Edits to a minibinder against an alphaproteobacterial cupin domain

The most distinctive residue of this site was an asparagine in a helix near the target's N-terminus, with an amide able to both donate and accept hydrogen bonds. The target was a quercetin 2,3-dioxygenase C-terminal cupin domain-containing protein from Alphaproteobacteria, possibly just one domain of it. All structures and outcomes here were computed, so treat them as plausible estimates rather than measurements.

Target sequence: MAFQNKNLSVIAYANGFTLWHYSANETLATITANGYFNNVKTLMNIGDIIMINASDNTAIKKINITELNVTTVSLA

Starting minibinder, 69 residues: HNNKRLRILSIKLAYNGGEVLSLVKFRITDEKGVSRDYAALLQYDVKTTSDAEARAMARREARRIKDSQ

Here is the predicted structure of the unmutated complex.
Amino acid sequence: MAFQNKNLSVIAYANGFTLWHYSANETLATITANGYFNNVKTLMNIGDIIMINASDNTAIKKINITELNVTTVSLA
Amino acid sequence: HNNKRLRILSIKLAYNGGEVLSLVKFRITDEKGVSRDYAALLQYDVKTTSDAEARAMARREARRIKDSQ
């Protein structure tokens, strides 16, 4: 899996909420696979939002964190 | 060169192979007491940067941003 530090950025932060951006030449399915963001688990919080520019689509997802994986889940 | 105040809220590190990401969250308060929160994400080579150095660099970046206001 090809998570790359340089592709991740922070758009904004306030009061425990971080708005992230990730841009990569990979499909949205690859980027939103369970565990894709595991290497940055310590930086993220449940309920953060991530905007994704993938090769085949653009999406906005919610960050969830289980004991095993960072996951990107659909907004409510 | 301004009268704004800087407060570091947190510094967190994440390791990915030979690289470290550092996330510094901070608050800048102007002379009228109005605050705005910020974050900066920095990337370092783990071979040349210790945890303590990465944290120091993160604090320095927050100060640079505050001074640029």
């Amino acid at each position: 899996m090809a998570f790359q530090n340089k592709n991740l950025s922070v758009i904004a932060y306030a009061n425990g909420f971080t708005l992230w951006h990730y841009s990569a030449n990979e499909t949205l399915a690859t980027i939103t696979a369970n565990g894709y963001f595991n290497n940055v688990k310590t930086l993220m919080n449940i309920g953060d939002i991530i905007m994704i520019n993938a090769s085949d689509n653009t999406a906005i997802k919610k960050i969830n964190i289980t004991e095993l994986n960072v996951t990107t889940v659909s907004l409510a | 060169h301004n009268n704004k105040r800087l407060r570091i809220l947190s510094i967190k590190l994440a390791y990915n192979g030979g690289e470290v990401l550092s996330l510094v969250k901070f608050r800048i308060t102007d002379e009228k007491g109005v605050s705005r929160d910020y974050a900066a994400l920095l990337q370092y080579d783990v071979k040349t940067t210790s945890d303590a150095e990465a944290r120091a660099m993160a604090r320095r970046e927050a100060r640079r941003i505050k001074d640029s206001q």

The starting binder faced the target with three strands. Binder Asn16, Glu19, Leu21 and Gln43 surrounded that asparagine, target Asn5. Binder Ala14, Leu21 and Leu23 covered a hydrophobic patch formed by target Val40, Leu43 and Trp20, while binder Lys25, Asp37 and Ala39 lay against target Tyr13. Each variant was made from the best design so far, the current lead, and compared with it.

1. Taken alone, the Leu21Pro variant was predicted to bind far less tightly than the starting design. In the second strand, binder Leu21 had rested against target Asn5 and Leu43. Proline kept Asn5 but traded Leu43 for Val40, and binder Ala14 lost its own contact with Val40. Proline lacks a backbone NH and fits strands poorly, so it probably disturbed the sheet as well as the packing. The start remained the lead.

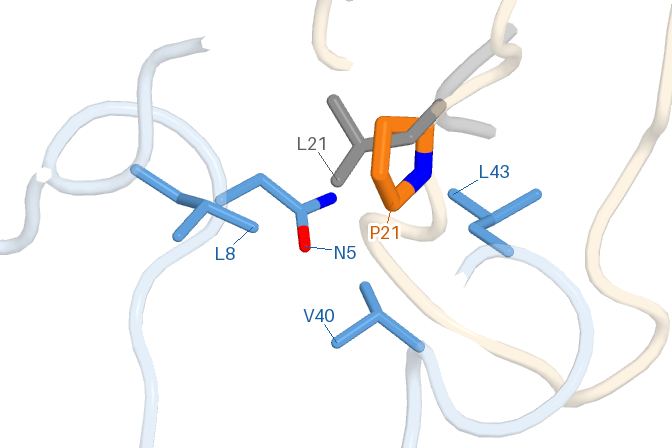
Leu21Pro, with the old side chain in gray, the new one in orange, and target Asn5, Leu8, Val40 and Leu43 in blue. In every panel, a dashed line is a polar contact in that particular model; the text counts only contacts that most of the models share.

2. Checked in silico, Glu19Trp looked like an upgrade. Binder Glu19, in the second strand, had hydrogen-bonded to target Asn5, which the tryptophan only grazed. However, Asn5 gained a backbone hydrogen bond with binder Asn16 and a hydrogen bond with binder Gln43. The benefit may therefore have come from the neighbors settling differently. This variant became the current lead.

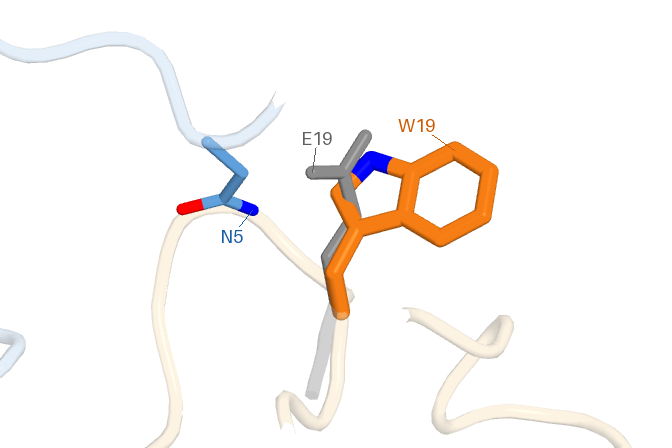
Glu19Trp beside target Asn5.

3. The binder with Gln43Ile was predicted to underperform the current lead by a wide margin. In the third strand, binder Gln43 had both leaned on target Asn5 and hydrogen-bonded to it, and isoleucine kept only the packing. With Trp19 in place, neither position 19 nor 43 now offered that amide a hydrogen bond, which could explain the loss. The edit was not kept.

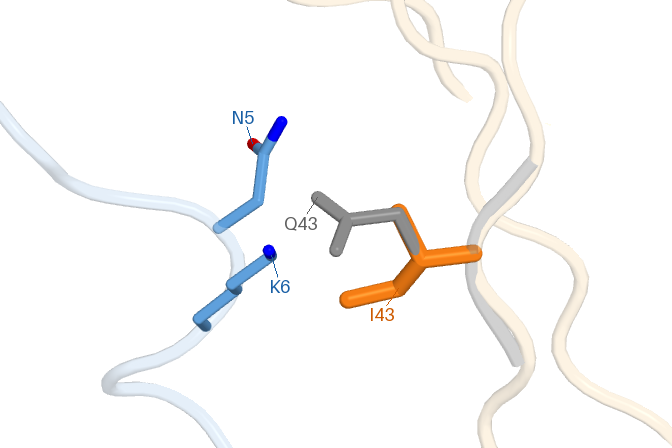
Gln43Ile with target Asn5 and Lys6.

4. The Gln43Ile+Ser68Ala variant came out with far weaker predicted binding than the current lead. Isoleucine again gave up the hydrogen bond to target Asn5, while position 68, in the binder's helix, had no lasting target contact as serine or alanine. Gln43Ile alone had fared similarly, so Ser68Ala offered no evident rescue. Neither edit was carried forward.

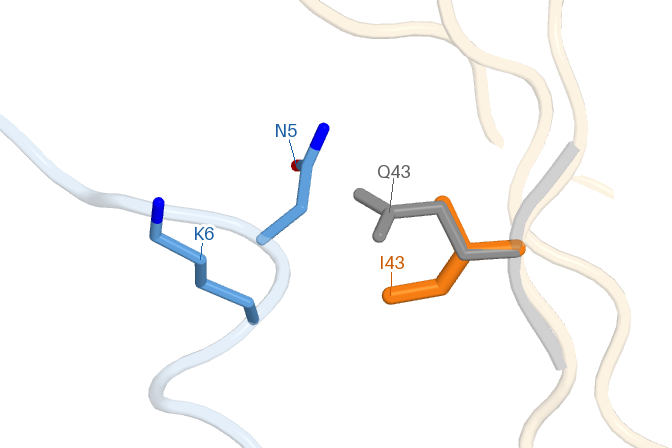
The Gln43Ile edit of this pair, near target Asn5 and Lys6.

5. In the calculations, Tyr15Leu looked like a downgrade. Binder Tyr15, in the first strand, had only brushed target Asn39, and leucine made no persistent contact. The backbone hydrogen bond between neighboring binder Asn16 and target Asn5 also disappeared. The tyrosine may have helped position this stretch of strand, and it stayed.

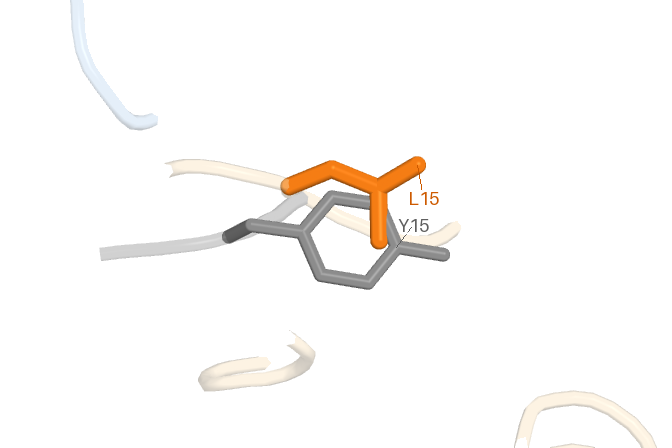
Tyr15Leu, with no target residue close enough to be drawn.

6. The binder with Asn16Tyr fell far behind the current lead in predicted binding. Binder Asn16, in the first strand, had nestled against target Asn5 and Asn39 and hydrogen-bonded to both. Tyrosine still touched them but lost those bonds, instead reaching target Phe3 and bonding to its backbone. Binder Trp19 also gained packing against Asn5. The added contact apparently could not replace a compact amide pairing with other amides, so Asn16 was retained.

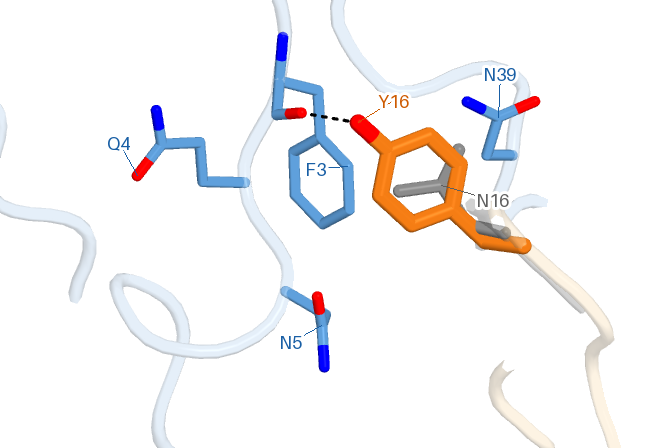
Asn16Tyr among target Phe3, Gln4, Asn5 and Asn39.

7. Taken together, Ala14His+Ala39Glu gave a variant expected to bind far less tightly than the current lead. Binder Ala14, in the first strand, had sat against target Val40 and Leu43, and binder Ala39, in the third, against target Tyr13. The variant could not be placed reliably on the target and was dropped. Larger polar side chains plausibly suited neither snug spot, but the pair did not separate their effects.

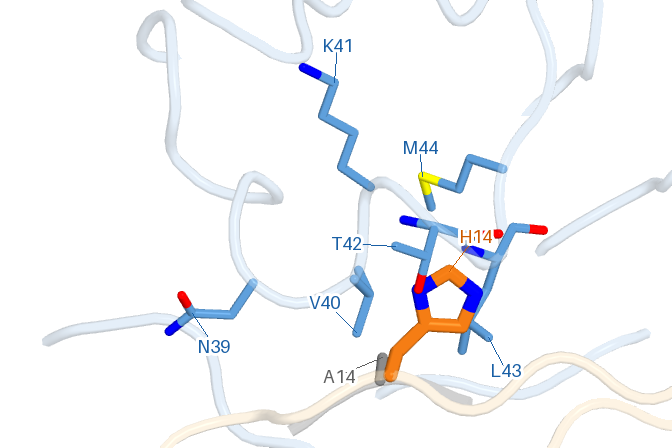
Ala14His, with the variant laid onto the earlier design's pose, near target Asn39, Val40, Thr42 and Leu43.

8. Checked computationally, Lys25Trp+Asp37Ser looked like a large downgrade. Binder Lys25, in the second strand, had lain against target Tyr13 and hydrogen-bonded to target Thr18, and tryptophan did the same. In the third strand, serine preserved the contact of binder Asp37 with Tyr13. The contacts thus did not explain the result. Removing two opposite charges may have mattered, but neither edit could be blamed individually, and both were discarded.

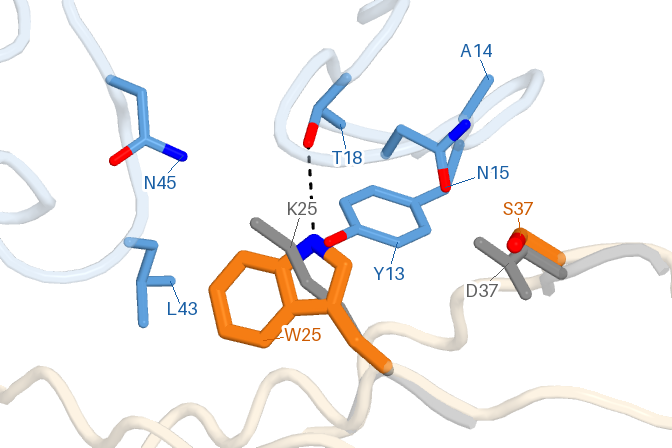
Lys25Trp+Asp37Ser with target Tyr13, Ala14, Asn15, Thr18, Leu43 and Asn45.

9. The binder with Ala14Trp was computed to underperform the current lead badly. Where the binder's alanine methyl had fitted against target Val40 and Leu43, tryptophan left no trustworthy bound arrangement. Since tryptophan is largely hydrophobic, like that patch, its bulk was the likelier problem. Alanine stayed.

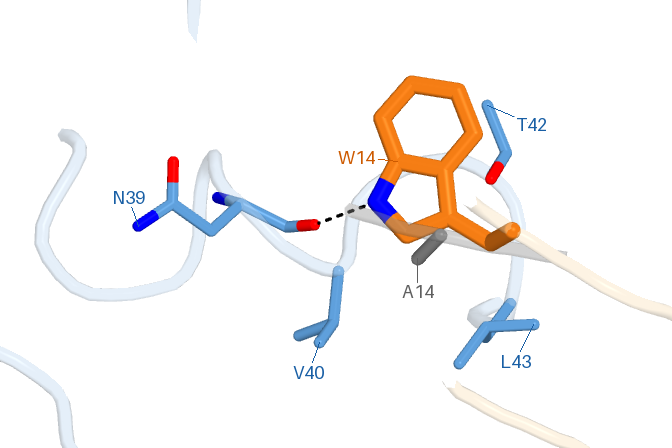
Ala14Trp beside target Asn39, Val40, Thr42 and Leu43.

10. On its own, Gln43Pro was predicted to leave binding far weaker than in the current lead. Proline lost both the glutamine's hydrogen bond and its packing with target Asn5, and the backbone bond between binder Asn16 and Asn5 went too. Distortion of the third strand may have added to the cost. The lead was unchanged.

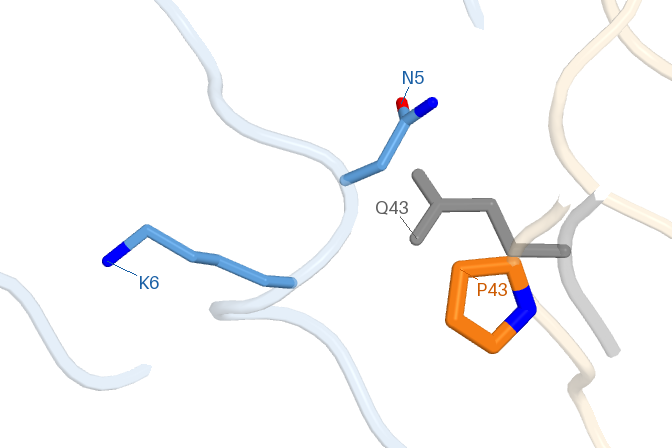
Gln43Pro with target Asn5 and Lys6.

11. In silico, Gly18Asp looked like a wash. Neither residue at this binder loop position held a contact with the target. The backbone hydrogen bond between binder Asn16 and target Asn5 was lost here too, which suggested that its loss alone did not account for the Tyr15Leu or Gln43Pro results. The current lead kept its glycine.

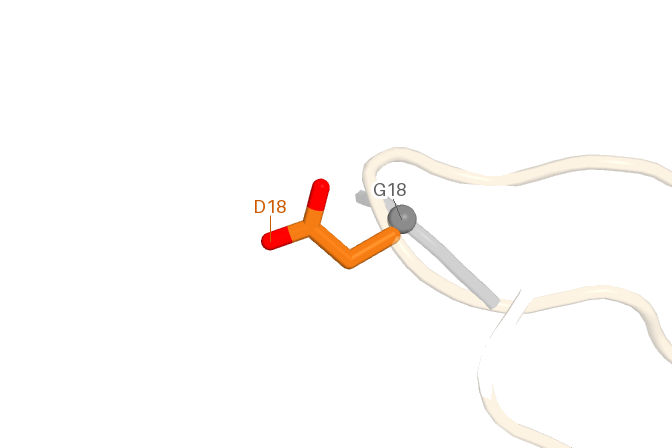
Gly18Asp, with no target residue near enough to show.

12. The binder with Ala39Asp trailed the current lead by a long way in modelled binding. Binder Ala39 had touched target Tyr13, whereas the aspartate variant had no dependable placement. Burying a carboxylate against an aromatic ring costs hydration and returns little, a reading also consistent with the earlier pair containing Ala39Glu. The edit was dropped.

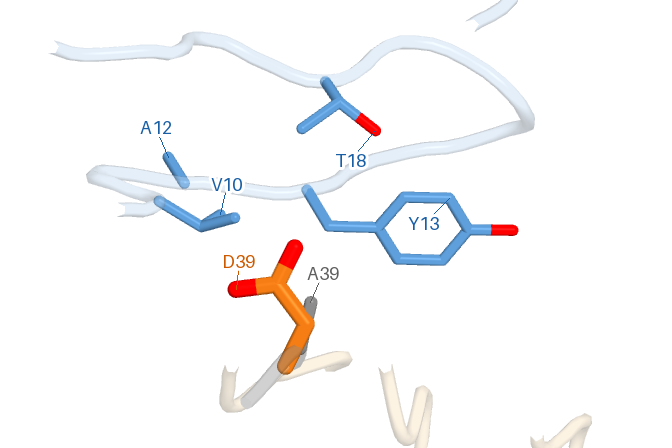
Ala39Asp near target Val10, Ala12, Tyr13 and Thr18.

13. Taken alone, the Met57Leu variant was expected to bind more tightly than the current lead. Position 57 lay in the binder's helix and made no sustained target contact before or after, so the interface offered no explanation. Leucine favors helices and is less flexible than methionine, and it may have steadied the fold. This variant, carrying Trp19 and Leu57, became the current lead.

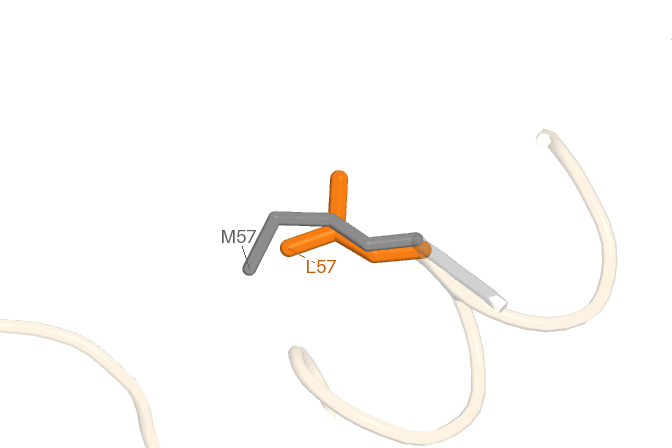
Met57Leu, with no target residue within drawing distance.

14. Checked in silico, Trp19Glu+Gln43Ile looked like an upgrade. Binder Trp19 had only skimmed target Asn5, and the restored glutamate hydrogen-bonded to it. At binder position 43, isoleucine gave up the glutamine's hydrogen bond but still pressed against Asn5. Since Gln43Ile had fared poorly alongside Trp19, the positions seemed coupled: with Glu19 as the polar partner, position 43 could perhaps afford a nonpolar, strand-favoring residue. Those earlier variants also lacked Leu57, so the comparison was imperfect. Both edits were carried forward.

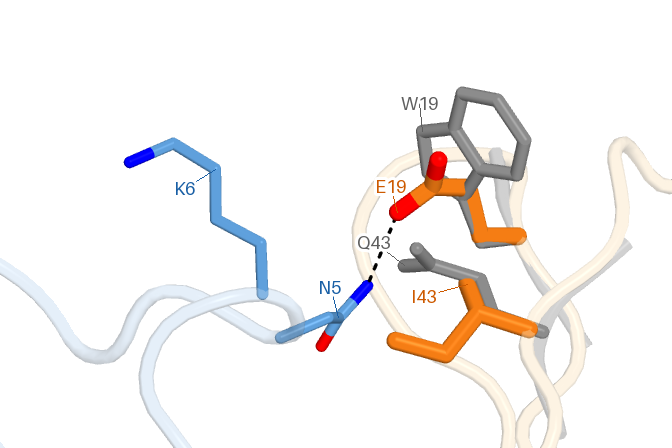
Trp19Glu+Gln43Ile around target Asn5 and Lys6.

15. The binder with Ala14Tyr was predicted to fall far short of the current lead. The close fit of binder Ala14 against target Val40 and Leu43 gave way to a complex that could not be modelled with confidence. As with histidine and tryptophan, there was probably no room for a ring, and the edit was not kept.

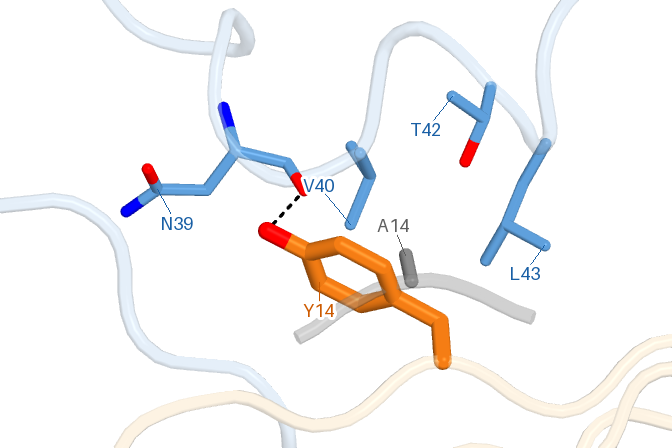
Ala14Tyr beside target Asn39, Val40, Thr42 and Leu43.

16. By itself, the Ile43Gln reversion gave far weaker computed binding than the current lead. Binder Ile43 had rested on target Asn5, while glutamine made only glancing contact with Asn5 and Lys6. Farther away, binder Lys25 lost a hydrogen bond to target Asn45. This isolated position 43 and supported a preference for isoleucine when Glu19 and Leu57 were present. Ile43 stayed.

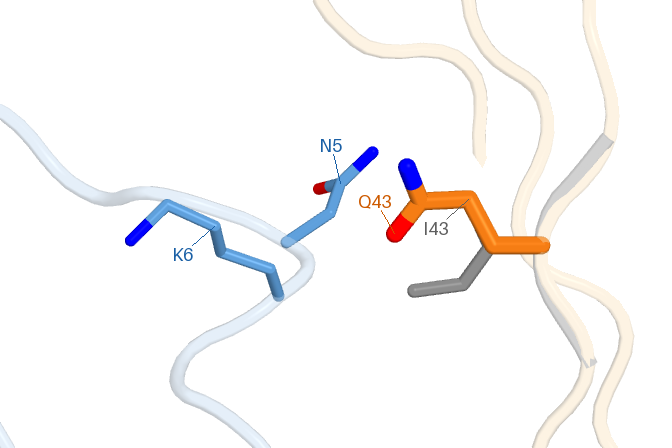
Ile43Gln with target Asn5 and Lys6.

The best design overall was variant 14. Because position 19 had returned to glutamate, it differed from the start only by Gln43Ile+Met57Leu. It was predicted to bind far better than the start, with a confidently modelled interface.

Final sequence: HNNKRLRILSIKLAYNGGEVLSLVKFRITDEKGVSRDYAALLIYDVKTTSDAEARALARREARRIKDSQ

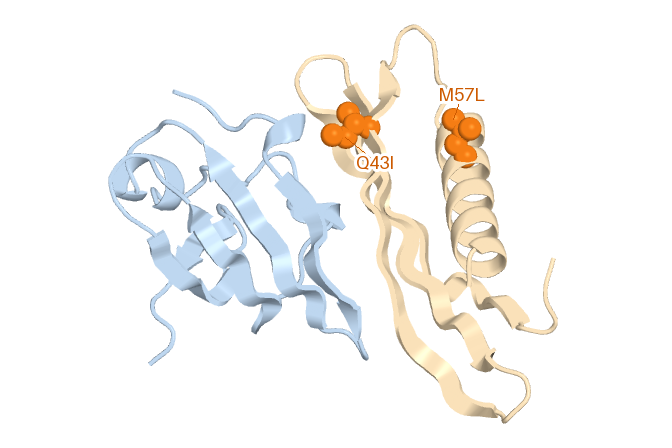
The whole final complex, with the target in pale blue, the binder in pale orange and the side chains that differ from the start as orange spheres.

For this target, the predictions favored a mix of hydrogen bonding and packing around target Asn5. That meant a compact amide at binder position 16, bridging target Asn5 and Asn39, with Glu19 as another polar partner and Leu21 and Ile43 packed alongside. Positions 19 and 43 were best judged together, since glutamine at 43 was preferred with Trp19 and isoleucine with Glu19.

Elsewhere, they favored alanine at binder position 14, against target Val40 and Leu43, and at position 39, against target Tyr13. Binder Lys25 and Asp37 also lay against Tyr13, and in the final model they hydrogen-bonded to target Asn45 and the backbone of target Asn15, respectively. Binder Leu23 covered target Trp20 and Leu43, binder Leu41 met target Leu8, and binder Leu13 made a backbone hydrogen bond with target Thr42, although those positions were never varied. Binder Tyr15 and Leu57 were preferred despite little or no target contact.

In the binder, the predictions argued against rings at positions 14 and 16, an acid at 39, proline at strand positions 21 and 43, and leaving target Asn5 without a hydrogen bond from either 19 or 43.